# Designing a nanobody against a HIT domain-containing protein

Target, a HIT domain-containing protein from Pseudomonadota: MAYDDQNIFARILRGELPAIKVYEDDQVLAFMDIMPQAEGHTLVIPKNPAVTLLDLAPEAAAYTIQIVQKVAQAMETALGVKGIVLMQLSGTVAGQTVPHVHFHLIPTNVHELGKHAATMGDQEKIKAQAELIKAALAAA

Starting nanobody, numbered sequentially rather than by an antibody scheme: EVQLVESGGGVVQPGGSLRLSCVASRISIGILIMAWYRQTPGNQRDWLATIYTDGKAYYADSVKGRFTVSRDNAKNTVYLQMNSLRPEDTALYYCRDELGNYWGQGTLVTVSS

Here is the predicted structure of the unmutated complex.
């Protein structure tokens, strides 16, 4: 499956579109979902040009999940959340709409997913949540 | 299923202007991040502009200052105003629902003297 770099996450990685970032290194970017399923909804993406987990290089997948873990721990500390759904959708049949591999961290009950129409979240609240998550990452 | 239909393409002289329209159906554009792309003959599609649901817009360097994207949620329509057109702007122009990954069928713009 050829990677198409004309997707929105690829543009964010190239700096063509903005993101409210909470973590970034040479391999991984974590940023806030601006149409959150729950308060604090965060995305973690490898910078590798892979469509799904199924075509991500094993070493990149192994590193990315470590960052997912760190961000999830920071969310728990920063936002006081008691449970987090980790979700990665592989393929359009599974519901994937952006063809760049991404991991959702959603502090919600799995049975609440998909009950609300996607809408823009409160951008000032999202930025405040990002600052709390960043501070928790720095203190770890 | 989302449907996107572009219109407003045509033939224009260099330095001219055109406004393209993209009408969405079966979904409100008020919840969509919309974008414009173009495809030149023999090449891949190029990103031009993206407009977020709150009206903030972002542009490729090649079209900054010449192209403006806007939305009219009441008409369920996204527009691309193209000014100071050049022959290299000749292309098939597409709108796209960025997060839903739906494309329109395209509208042809030809810039020629």
């Amino acid at each position: 499956m050829a990677y198409d770099d004309q997707n929105i996450f690829a543009r964010i990685l190239r700096g063509e579109l903005p993101a409210i970032k909470v973590y970034e290194d040479d391999q991984v970017l974590a940023f806030m979902d601006i149409m959150p399923q729950a308060e604090g909804h965060t995305l973690v993406i490898p910078k590798n040009p892979a469509v799904t987990l199924l075509d991500l290089a094993p070493e990149a997948a192994a590193y990315t999940i470590q960052i997912v873990q760190k961000v999830a721990q920071a969310m728990e500390t920063a936002l006081g959340v008691k449970g987090i759904v980790l979700m990665q959708l592989s393929g359009t049949v599974a519901g994937q709409t952006v063809p760049h591999v991404h991991f959702h961290l959603i502090p919600t009950n799995v049975h609440e997913l998909g009950k609300h129409a996607a809408t823009m979240g409160d951008q000032e609240k999202i930025k405040a949540q990002a600052e709390l998550i960043k501070a928790a990452l720095a203190a770890a | 299923e989302v449907q996107l239909v572009e219109s407003g393409g045509g033939v224009v002289q260099p330095g001219g202007s055109l406004r393209l329209s993209c009408v969405a159906s079966r979904i409100s554009i008020g919840i969509l991040i919309m974008a414009w792309y173009r495809q030149t003959p023999g090449n891949q599609r190029d990103w031009l502009a993206t407009i977020y649901t709150d009206g903030k817009a972002y542009y490729a360097d090649s079209v900054k200052g010449r192209f403006t994207v806007s939305r009219d949620n009441a008409k369920n329509t996204v527009y691309l105003q193209m000014n100071s057109l050049r022959p290299e702007d000749t292309a098939l122009y597409y709108c796209r629902d960025e997060l839903g990954n739906y494309w329109g069928q395209g509208t042809l713009v030809t810039v020629s003297s």

All structures and outcomes here come from computed predictions, with no affinity measured.

1. What does L99M do in the binder's CDR3, where leucine rests against target I8 and makes a backbone hydrogen bond to target T97? The variant scores about level with the starting design, which remains the incumbent, or best design so far. Methionine keeps both interactions and also reaches target V98. Its flexible, nonpolar chain seems to fit, though the added contact brings no clear benefit.

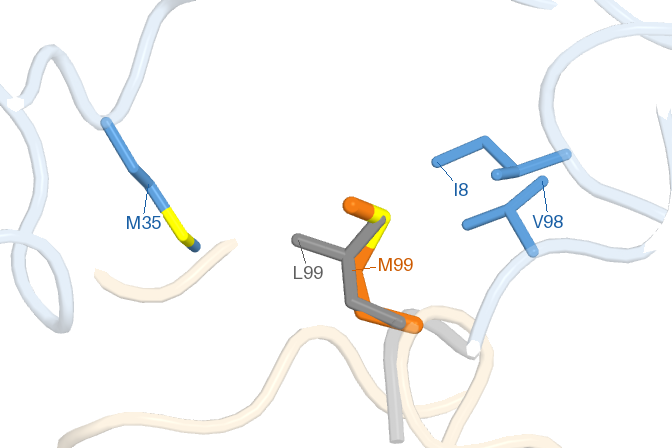
L99M is shown with the old side chain in gray, the new one in orange and target I8, M35 and V98 in blue. Here and below, any dashes link polar atoms that lie close in one sampled model; the text goes by what most predictions agree on, which may be fewer bonds.

2. Binder Y58, in CDR2, lies against target L17 and P18, so how does Y58L fare? It scores below the incumbent, and the nanobody can no longer be placed reliably on the target. Leucine is hydrophobic, but it may cover this patch less well than a broad, flat ring.

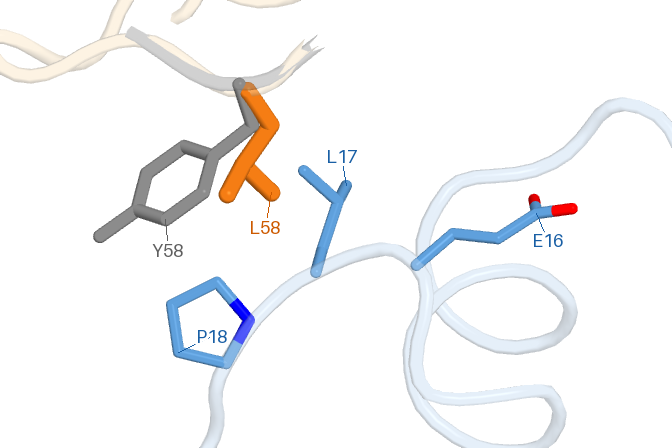
Y58L is overlaid on the incumbent's pose beside target E16, L17 and P18.

3. What follows from I33L, at a CDR1 residue that touches target I8 and M35? The modelled interface deteriorates, and the binding arrangement becomes uncertain. The two side chains are isomers, so shape is the likely issue: isoleucine branches nearer the backbone, which may suit this space.

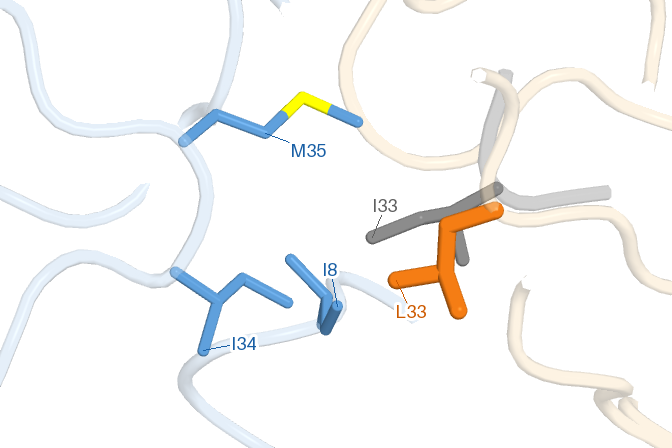
I33L appears with target I8, I34 and M35.

4. How does Y58K+L99F compare, replacing both the ring against target L17 and P18 and the leucine that meets target I8 and T97? The pair scores below the incumbent and yields no dependable pose. Lysine may bring unwelcome charge to a nonpolar patch, or phenylalanine may be too rigid for its site, but their effects cannot be separated.

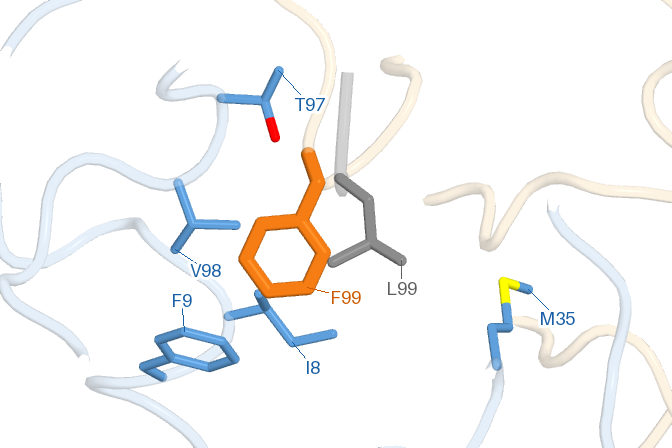
L99F is overlaid on the incumbent's pose near target I8, F9, M35, T97 and V98.

5. What happens with T53P+L99M, given that binder T53 in CDR2 touches target M120, while binder L99 meets target I8 and T97? The modelled interface improves greatly, and the variant becomes the incumbent, carrying both substitutions forward. P53 contacts target M35 as well as M120, and neighbouring binder D54 now meets M120 too. M99 keeps leucine's interactions and adds target V98. Since L99M alone made little difference, proline probably drives the gain, by itself or together with M99. Its nonpolar ring may suit the two target methionines while stiffening the loop.

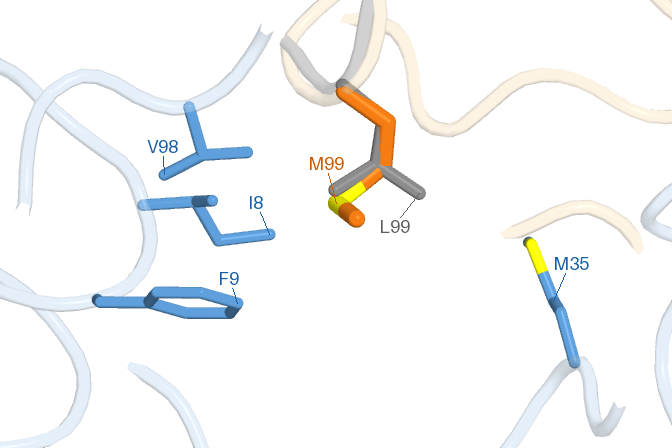
L99M is shown among target I8, F9, M35 and V98.

6. Binder R96, in CDR3, donates a hydrogen bond to the backbone of target Q6, so what does R96K change? The modelled interaction gets stronger, and K96 joins P53 and M99 in the new incumbent. Lysine makes the same bond, so the contacts do not explain the gain. In the starting model R96 lay near the similarly charged target R11, and a smaller charged group may be easier to accommodate there.

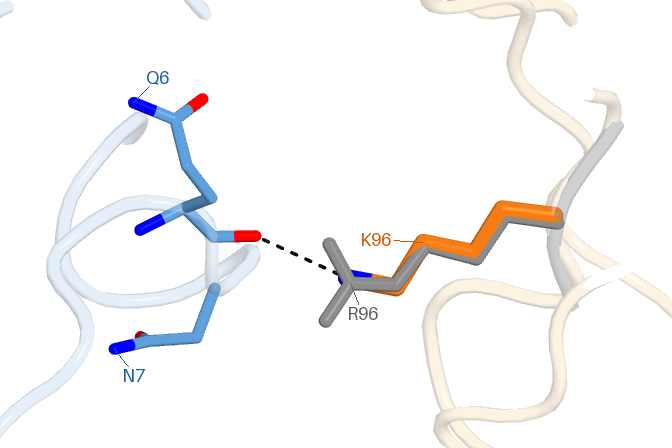
R96K appears beside target Q6 and N7.

7. What is the effect of E98I, where the CDR3 glutamate leans on target I8? The variant scores far below the incumbent, with no trustworthy placement. A hydrophobic neighbour does not necessarily call for a hydrophobic replacement. Glutamate's charge may help near binder K96 and target R11, or its shape may better suit the loop.

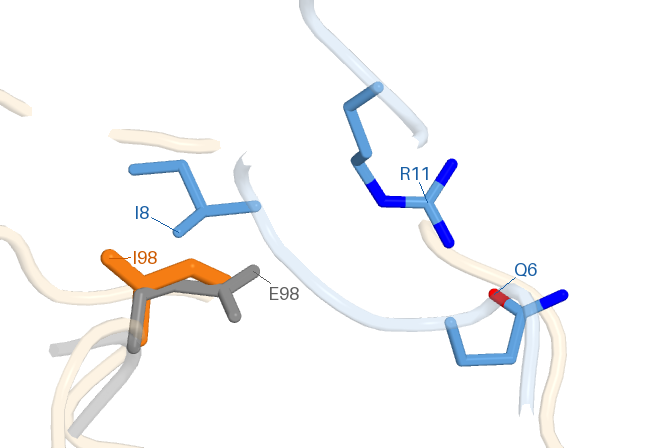
E98I is overlaid on the incumbent's pose with target Q6, I8 and R11.

8. In CDR2, T50 touches target L17 and Y52 touches target I34, so what comes of T50G+Y52Q? The modelled interface deteriorates sharply, leaving the pose unresolved. Glycine removes one side chain and glutamine exchanges an aromatic ring for a polar amide. Either could leave these nonpolar target residues poorly covered.

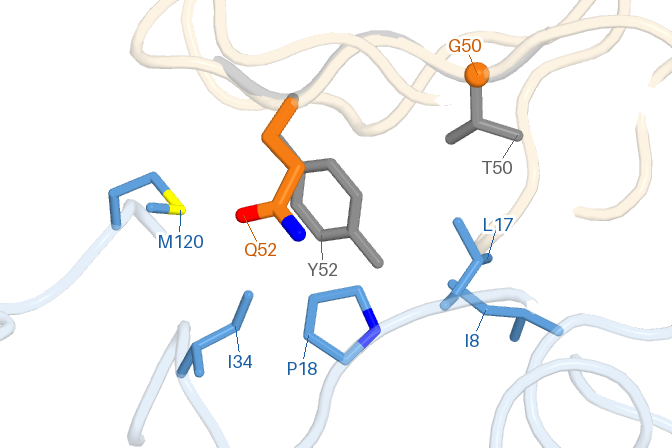
T50G+Y52Q is set on the incumbent's pose near target I8, L17, P18, I34 and M120.

9. How does the design respond to D54V, at the CDR2 aspartate lying against target M120? The modelled interaction gets much weaker, and no reliable arrangement emerges. Valine might seem a natural partner for methionine, but aspartate often supports tight turns, and its role after binder P53 may be to shape the loop.

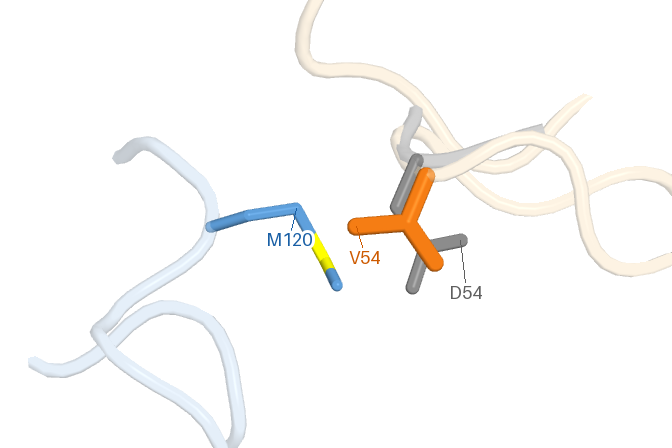
D54V is overlaid on the incumbent's pose next to target M120.

10. What about I29L, at a CDR1 position with no lasting target contact? The modelled interface is essentially unchanged, and the incumbent keeps I29. Leucine makes no consistent contact either. The same exchange was costly at binder position 33, which suggests that branching matters more where a side chain meets the target.

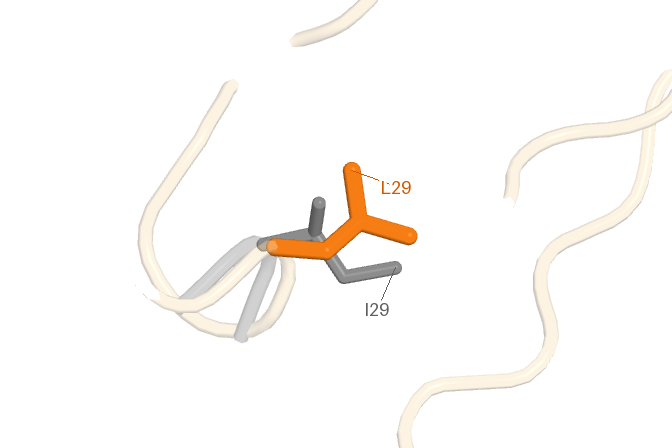
I29L is shown with no target residue near enough to draw.

11. What does D54E+K96L do, altering the binder residues that touch target M120 and hydrogen-bond to the backbone of target Q6? It scores far below the incumbent. E54 only grazes M120, and L96 has no stable contact with the target. Leucine's side chain cannot donate the hydrogen bond, and the longer glutamate may fit CDR2 poorly, so either or both could be responsible.

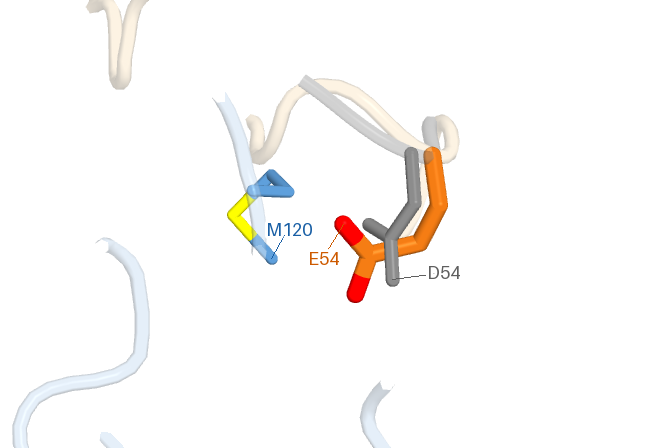
D54E appears next to target M120.

12. Within CDR3, E98 rests on target I8 and G100 just brushes target T97, so how does E98S+G100M fare? The modelled interaction becomes far weaker, and the nanobody's position is uncertain. Serine gives up glutamate's reach and charge, while methionine adds bulk and restricts the backbone more than glycine does. This step alone cannot divide the loss between them.

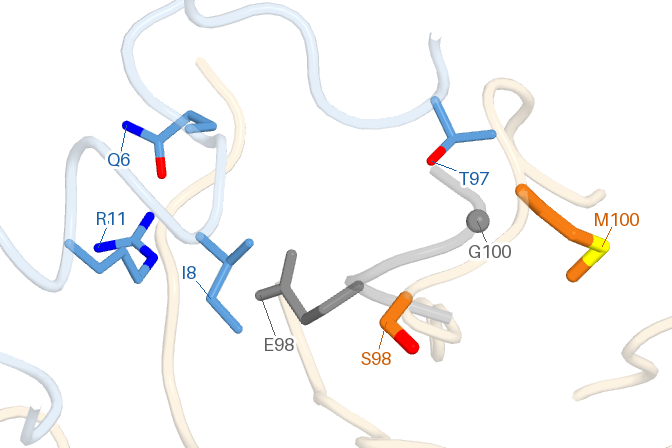
E98S+G100M is overlaid on the incumbent's pose with target Q6, I8, R11 and T97.

13. What results from Y58F+G100L, changing the tyrosine against target L17 and P18 and the glycine at the edge of target T97? The modelled interface deteriorates severely, without a dependable pose to inspect. Phenylalanine removes only a hydroxyl, whereas leucine could crowd or reshape CDR3. Even so, the smaller chemical change cannot be assumed harmless.

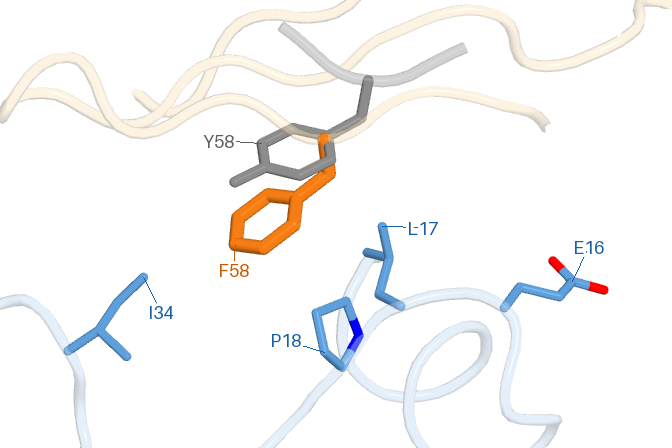
Y58F is shown with target E16, L17, P18 and I34.

14. How does Y58F+M99Y compare, when binder Y58 covers target L17 and P18, and binder M99 touches target I8 and V98 and bonds through its backbone to target T97? This pair scores far below the incumbent. F58 retains both partners. Y99 keeps I8 and the T97 bond, trades V98 for target M35, and adds a hydrogen bond to target D33. These contacts do not readily explain the loss, although a bulky ring at 99 or the missing hydroxyl at 58 may contribute.

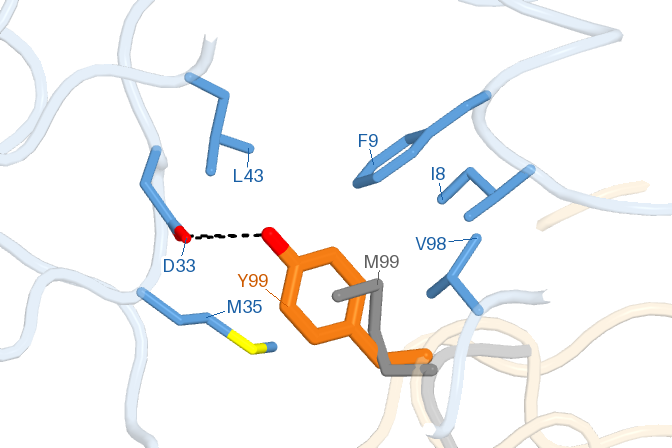
M99Y appears among target I8, F9, D33, M35, L43 and V98.

15. What does Y52L do to the CDR2 contact between tyrosine and target I34? The modelled interaction gets much weaker, and the complex has no well-defined arrangement. Because leucine is nonpolar and is the only substitution, hydrophobic character seems insufficient here. Tyrosine's reach, flat face or hydroxyl probably matters.

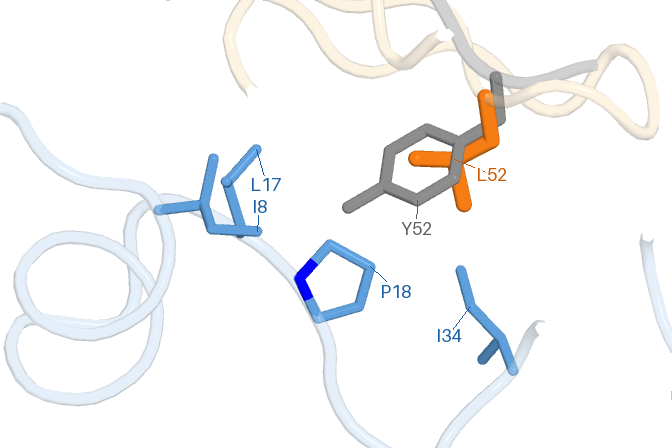
Y52L is shown near target I8, L17, P18 and I34.

16. In CDR3, E98 meets target I8 and N101 meets target P99, so what follows from E98Q+N101D? The variant scores far below the incumbent and cannot be placed with confidence. Both side chains keep roughly their size, while a negative charge moves from 98 to 101. Charge placement or hydrogen-bonding pattern therefore seems important, though neither substitution is isolated.

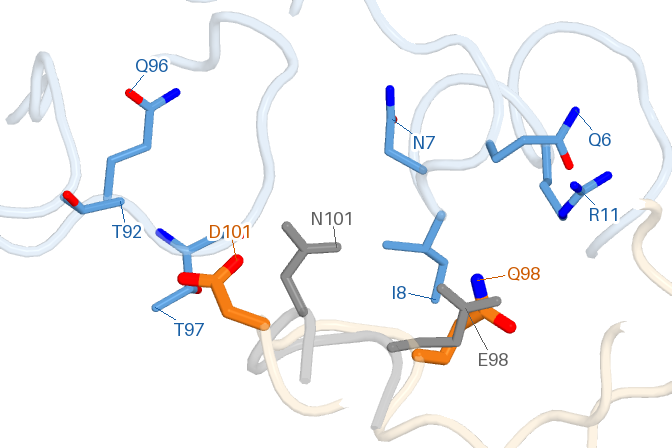
E98Q+N101D is set on the incumbent's pose among target residues including Q6, I8, R11 and T97.

17. What happens with G100M alone, where the CDR3 glycine makes only glancing contact with target T97? The modelled interface deteriorates. M100 now rests against T97 and binder M99 gains target M35, but M99 loses target I8 and V98, and framework Y37 loses its hydrogen bond to the backbone of target Q6. The added bulk appears to shift the surrounding interface. The loss is smaller than in step 12, suggesting that E98S added to the cost there.

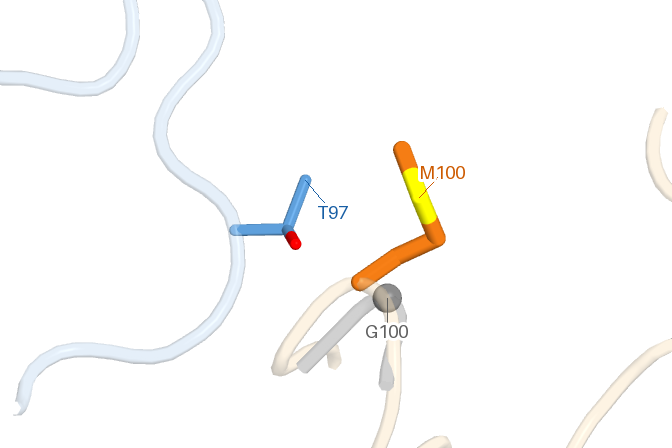
G100M appears beside target T97.

The best design overall is the incumbent from step 6, T53P+R96K+L99M, which scores far above the starting nanobody and has a confidently predicted interface.

Its sequence is: EVQLVESGGGVVQPGGSLRLSCVASRISIGILIMAWYRQTPGNQRDWLATIYPDGKAYYADSVKGRFTVSRDNAKNTVYLQMNSLRPEDTALYYCKDEMGNYWGQGTLVTVSS

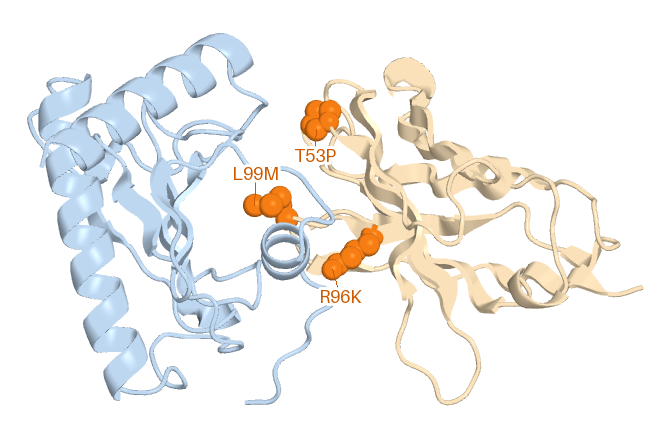
The whole final complex shows the target in pale blue, the binder in pale orange and the T53P+R96K+L99M side chains as orange spheres.

The predictions favor a binder that covers this target's nonpolar residues with closely fitting side chains. In CDR1, that means isoleucine at 33 against target I8 and M35. In CDR2, it means tyrosine at 52 against target I34, tyrosine at 58 against target L17 and P18, proline at 53 against target M35 and M120, and aspartate at 54 beside M120. Binder T50 also meets L17, though its contribution is never isolated.

In CDR3, the favored pattern is lysine at 96 bonding to the backbone of target Q6, glutamate at 98 beside target I8, and glycine at 100. Methionine at 99 touches target I8 and V98 and makes a backbone bond to target T97, although leucine does about as well in the starting design. Binder N101 meets target P99 and is changed only in a pair. Three further binder residues contribute contacts but remain untested: I31 with target T119, framework Y37 with target Q6 and R11, and framework W47 with target R11 and E16.

The predictions disfavor leucine at binder positions 33, 52 and 58, branched nonpolar replacements for D54 or E98, and added bulk at 100. Aromatic rings at 99 and leucine at 96 also call for caution, though that evidence comes only from paired substitutions. Overall, the models favor preserving loop shape and existing backbone hydrogen bonds over gaining a contact at their expense.